Interviewer: The target is a Sphingomonadaceae protein annotated as polyketide cyclase / dehydrase and lipid transport: MPAIKKHAQATINRSADDIWARIGNFADISWIPGTEPQNCTMNGNLRSVTKDAWSFNLVQRLTEHDDKRHTYSYDLPEPISFESIAGPGKIVHVLNGTLTVTPTGESQSHVTWDLEAEDFIAGGAFVEYQLALDTVKAELEG

The starting minibinder is: MSIRYLNDAAARFAVFLALADLGVSDDDIVDILKEFFVASQEPGREYYFRPRYERPDGRRPKRLDIYTADGVLEKEISR

Designer: All structures and outcomes here are computed rather than measured, so each statement about binding is a prediction from a modeled interface.

Interviewer: What does Ala10Leu/Phe16Asp do to the binder?

Designer: It makes binding less likely, by the model. Leu10 keeps the target's Trp54 and adds Phe56, but Asp16 retains only Gly124 and Val127, losing Gly123. Glycines leave a helix surface open for a broad ring, so a small charged side chain probably covers it poorly. The starting sequence remains the working design.

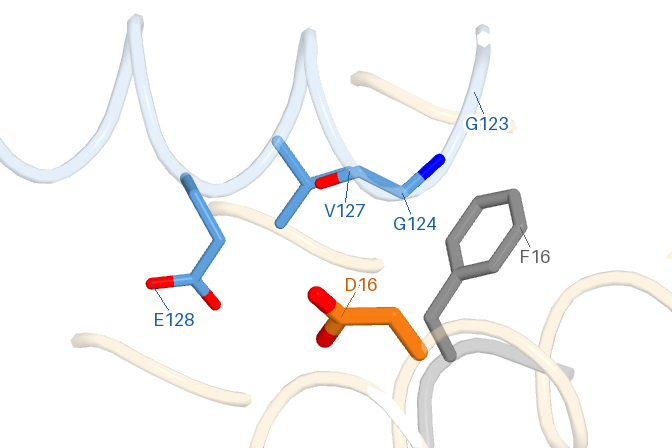
Phe16Asp is shown near target Gly123, Gly124 and Val127, with the old side chain gray, the new one orange and the target's residues blue. Each close-up shows one of several predicted models, with close polar atoms joined by dashes; some don't hold up in repeat predictions, and the text doesn't count them.

Interviewer: And Arg12Tyr/Phe13Tyr?

Designer: That mutant is far less likely to bind, and the model cannot place it reliably. Arg12 had a salt bridge to the target's Glu128 and a hydrogen bond to its Pro33 backbone, while Phe13 lay against target Ile85, Ile121 and Gly124. Losing the charge or adding a hydroxyl to that greasy patch could each be costly.

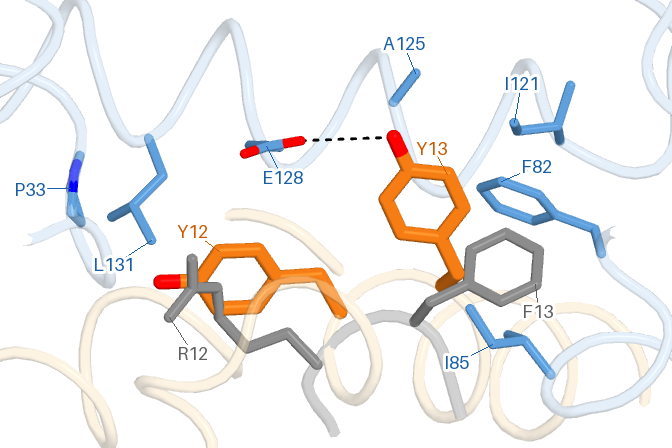
Arg12Tyr/Phe13Tyr is shown with target Pro33, Ile85, Ile121 and Glu128.

Interviewer: How about Ala9Val/Phe16Leu?

Designer: Predicted binding becomes far less likely, with no dependable arrangement of the chains. Both mutations keep nonpolar chemistry, so shape may matter: branched valine could crowd the target's Trp54, or leucine could fit its Gly123 and Gly124 worse than a flat ring.

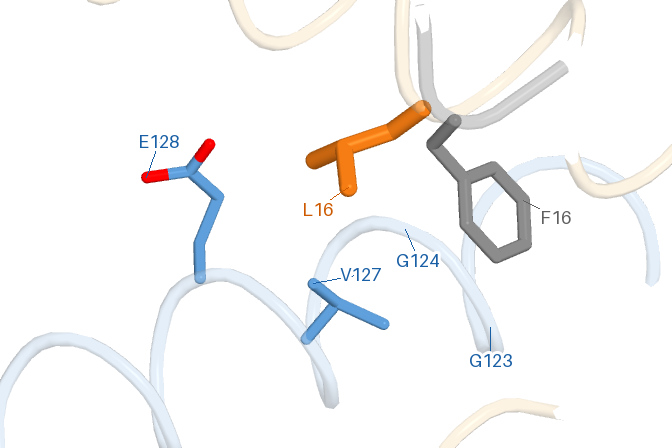
Phe16Leu is shown beside target Gly123, Gly124 and Val127.

Interviewer: What happens with Asp26Ser/Lys34Met, on the binder's second helix?

Designer: The model finds it less likely to bind and is unsure where it sits. Asp26 formed a salt bridge with the target's Lys6, and Lys34 with its Asp134. Neutral replacements can form neither, which plausibly explains the decline.

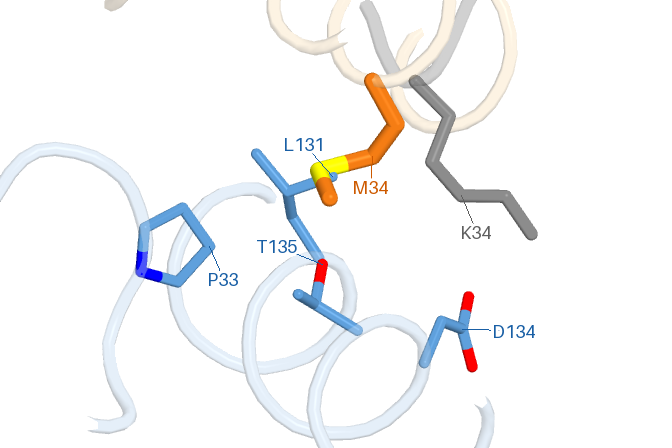
Lys34Met, laid onto the earlier design's pose, is shown near target Leu131 and Asp134.

Interviewer: And Ala9Pro/Asp21Glu?

Designer: It is about as likely to bind as before, by the model, and is not kept. Pro9 touches the target's Trp54 as alanine did, and proline is often tolerated at the start of a helix. Binder position 21 has no lasting target contact either way.

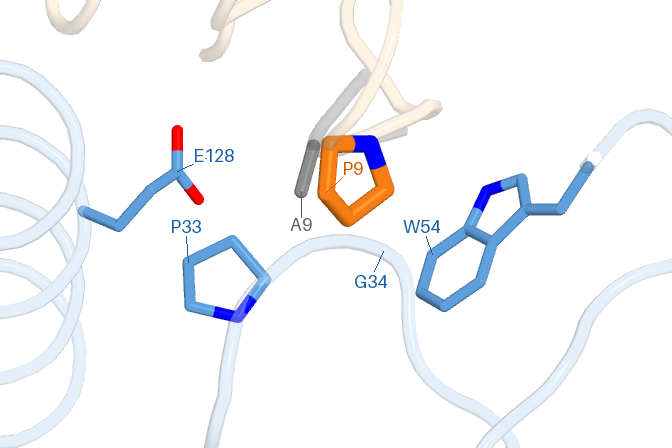
Ala9Pro is shown with target Pro33, Gly34 and Trp54.

Interviewer: What about Phe13Ile/Lys34Tyr?

Designer: Binding is predicted to be less likely. Ile13 keeps the target's Ile121 and gains Phe82, but leaves Ile85 and Gly124. Tyr34 reduces the salt bridge with target Asp134 to a hydrogen bond. The binder's Arg12 also loses its backbone hydrogen bond and some packing, so the disturbance spreads beyond the mutations.

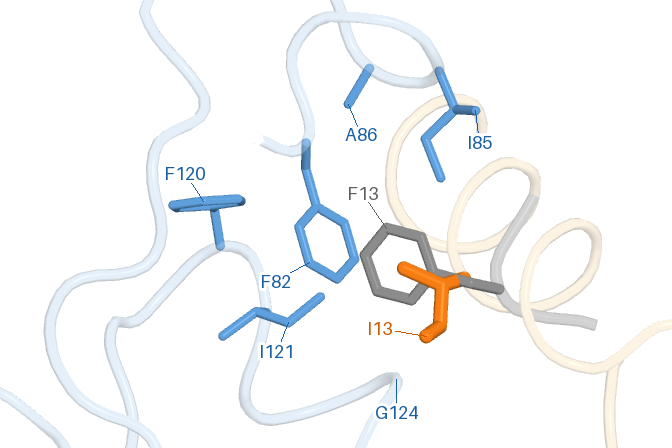
Phe13Ile is shown among target Phe82, Ile85, Ile121 and Gly124.

Interviewer: How does Ala9Pro/Asp26Glu fare?

Designer: This one is more likely to bind, by the model, and becomes the working design. Pro9 still meets the target's Trp54, Glu26 keeps the Lys6 salt bridge and Phe126 contact, and binder Arg12 now rests against target Pro33. Glutamate's longer reach may help, but such similar contacts explain little, and neither mutation appears alone.

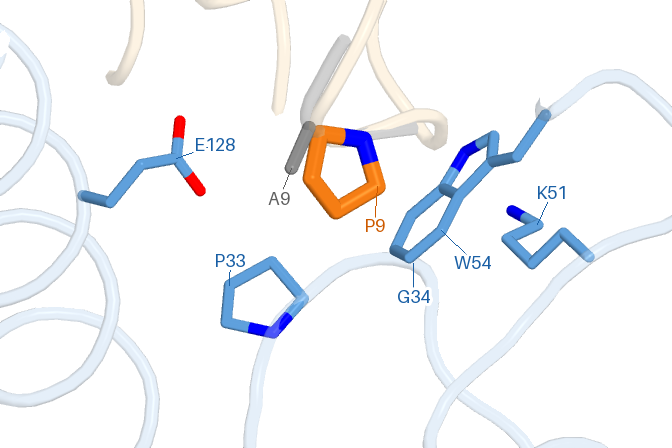
Ala9Pro is shown near target Pro33, Gly34 and Trp54.

Interviewer: From there, what does Val30Leu/Phe37Tyr do?

Designer: The model again makes binding more likely, so both mutations join the working design. Leu30 keeps the target's Val127 and Gln130 and extends to Leu131. Tyr37 stays against target Pro33 and trades Thr135 for Leu131. Better coverage of that leucine may outweigh the lost contacts of binder Glu26 with target Phe126 and binder Ile29 with target Val127.

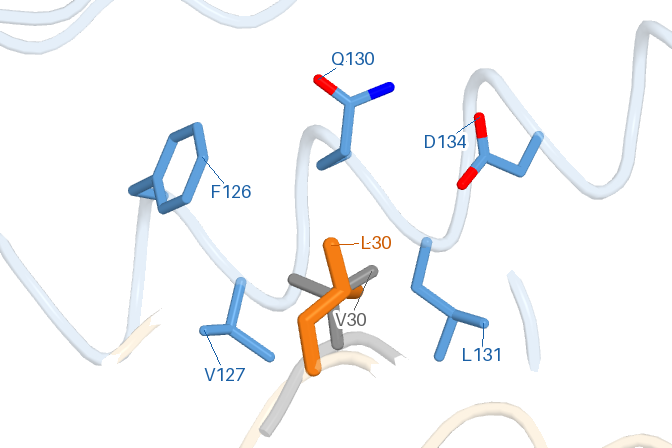
Val30Leu is shown with target Val127, Gln130 and Leu131.

Interviewer: And Asn7Ser/Leu30Asp?

Designer: Less likely to bind, the model says. Position 7 only grazes the target before and after. Asp30 gives up leucine's packing and merely brushes target Phe126 and Val127. A short, charged side chain probably suits this largely nonpolar stretch badly.

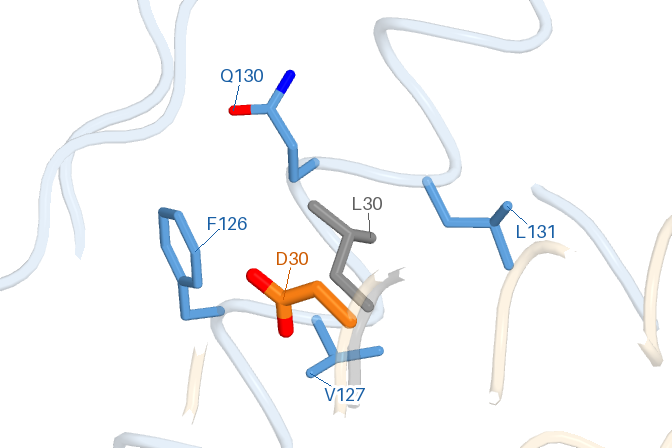
Leu30Asp is shown near target Phe126, Val127, Gln130 and Leu131.

Interviewer: What about Leu17Ser/Leu30Phe?

Designer: It too is predicted to be less likely to bind. Phe30 reaches the same target residues as leucine, while Ser17 loses the target's Ala86. That lost nonpolar contact is a plausible cause, though the bulkier ring could also contribute.

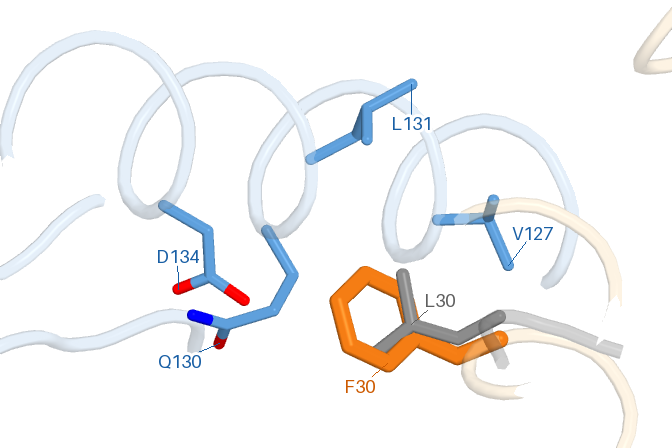
Leu30Phe is shown against target Val127, Gln130 and Leu131.

Interviewer: And Ala10Val/Phe13Thr?

Designer: The modeled chance of binding hardly moves, so the working design stands. Thr13 keeps only the target's Ile85, losing Phe82, Ile121 and Gly124. Val10 adds target Phe56 and Ile85 to Trp54, and binder Ala14 also reaches Ile85. The gains may offset the losses.

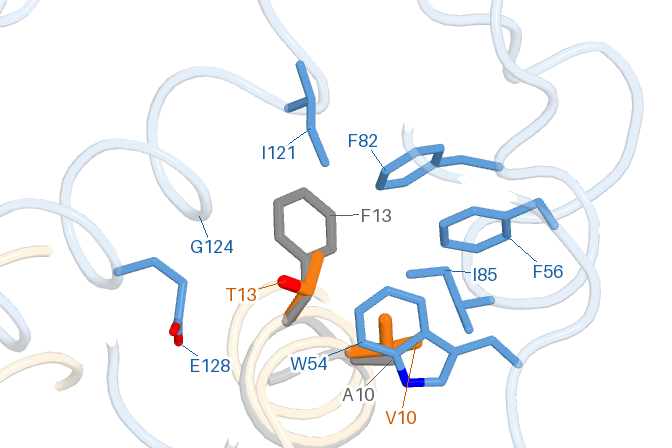
Ala10Val/Phe13Thr is shown with target Trp54, Phe56, Ile85 and Ile121.

Interviewer: What comes of Asp8Trp/Arg12Lys?

Designer: A mutant far less likely to bind, by the model, with no trustworthy placement. Asp8 had a salt bridge to the target's Lys51 and a hydrogen bond to Trp54, which tryptophan is ill suited to replace. Lys12 stays positive, but may not span target Glu128 and the Pro33 backbone as arginine's broad tip does.

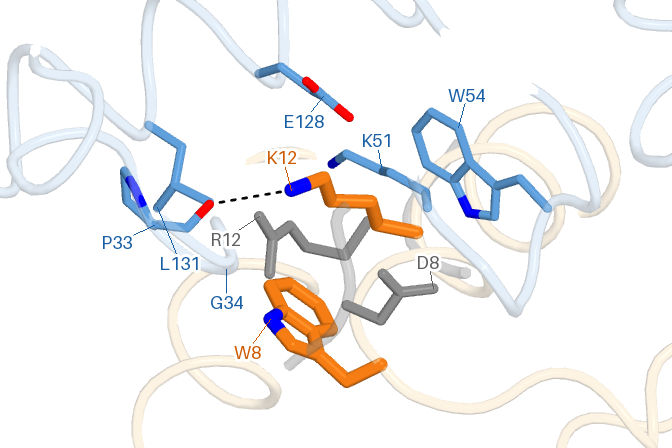
Asp8Trp/Arg12Lys is shown near target Pro33, Lys51, Trp54 and Glu128.

Interviewer: How about Arg12Phe/Leu30Asn?

Designer: Again the prediction is far less likely to bind, and the pose is uncertain. Phe12 cannot make arginine's side-chain bonds to target Glu128 and Pro33, and Asn30 is polar where leucine covered target Val127 and Leu131. Either could be responsible.

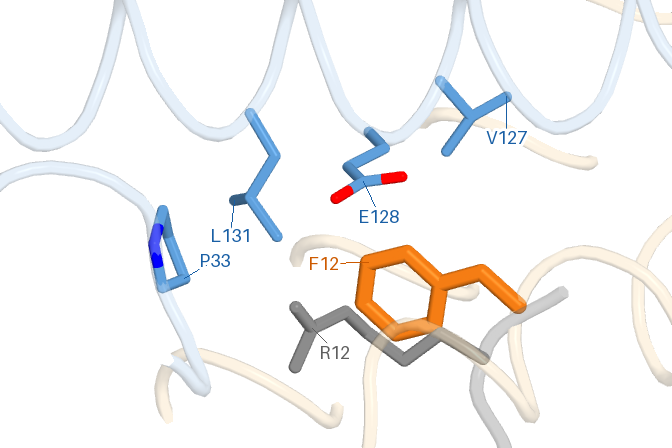
Arg12Phe is shown with target Pro33, Glu128 and Leu131.

Interviewer: And Arg12Lys/Phe16Glu?

Designer: By the model, binding is far less likely, with no convincing complex. Besides removing arginine, this puts a negative charge where the ring covered target Gly123, Gly124 and Val127. Every mutant replacing Arg12 fares very poorly, though each carries a second mutation.

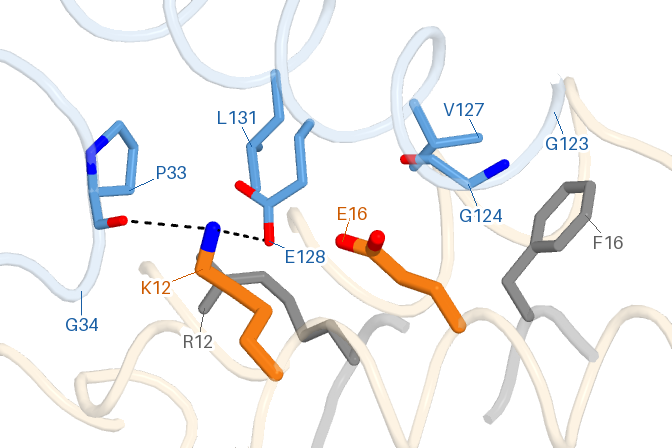
Arg12Lys/Phe16Glu is shown near target Pro33, Gly124, Val127 and Glu128.

Interviewer: What does Phe13Ile/Arg45Lys do?

Designer: It is more likely to bind, by the model, and becomes the working design. Ile13 holds target Ile85, Ile121 and Gly124, giving up Phe82, and binder Glu26 regains target Phe126. Position 45 lies in a binder loop without persistent target contact, so isoleucine's fit is the likelier cause, though unproven. Its earlier showing alongside Lys34Tyr may reflect that partner or the different background.

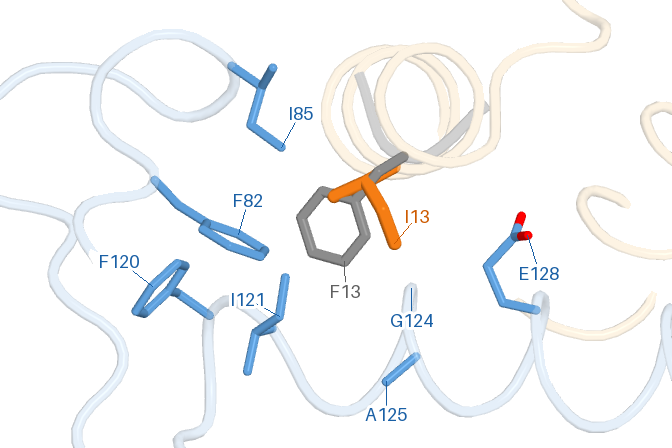
Phe13Ile is shown among target Phe82, Ile85, Ile121 and Gly124.

Interviewer: And Leu30Lys/Lys34Val?

Designer: The model rates it less likely to bind. Lys30 keeps only the target's Val127, while Val34 loses the Asp134 salt bridge and scarcely reaches Leu131. New contacts elsewhere, including binder Ile3 with target Trp54, apparently fail to compensate.

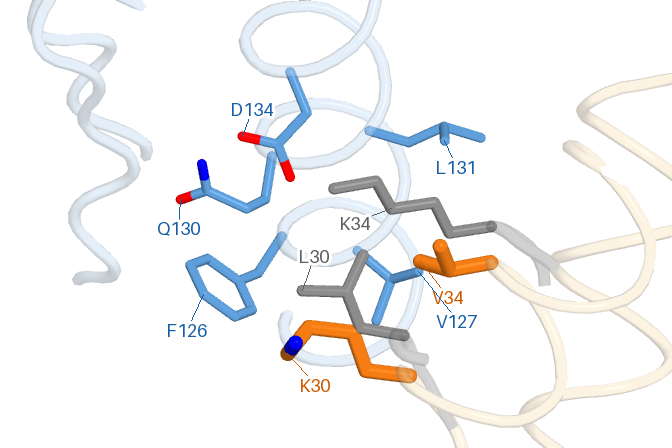
Leu30Lys/Lys34Val is shown with target Val127, Gln130, Leu131 and Asp134.

Interviewer: Which design is best overall?

Designer: The one carrying Ala9Pro/Phe13Ile/Asp26Glu/Val30Leu/Phe37Tyr/Arg45Lys. It has a confidently modeled interface and is predicted to be far more likely to bind than the start.

Its sequence is: MSIRYLNDPAARIAVFLALADLGVSEDDILDILKEFYVASQEPGKEYYFRPRYERPDGRRPKRLDIYTADGVLEKEISR

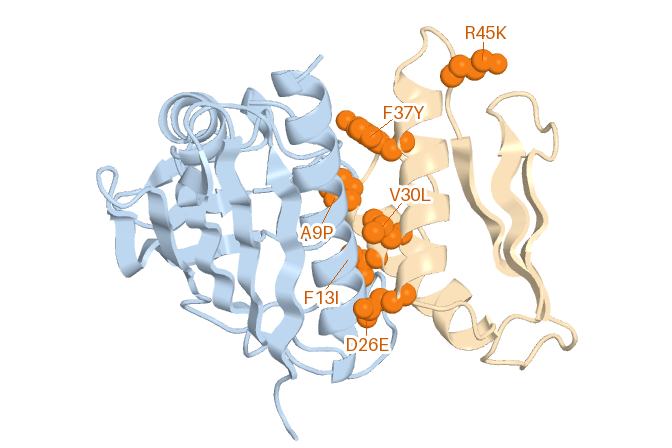
The whole final complex is shown with the target pale blue, the binder pale orange and the side chains that differ from the start as orange spheres.

Interviewer: So what does this target want from a binder?

Designer: The predictions favor two helices that cover its nonpolar surface, supported by matched charges. On the binder's first helix, they favor compact Pro9 and Ala10 against target Trp54, Ile13 against Ile85 and Ile121, an aromatic ring at 16 over Gly123 and Gly124, and Leu17 against Ala86. Arg12 looks especially important, linking target Glu128 and the Pro33 backbone, while Asp8 in the preceding loop hydrogen-bonds to target Trp54.

On the second helix, they favor Glu26 facing target Lys6, Lys34 facing Asp134, and Leu30 and Tyr37 around Leu131. They argue against replacing Arg12, even with lysine, removing those salt bridges, or putting charged or polar side chains at binder positions 16 and 30. Because the mutations come in pairs, each single-position preference remains an inference.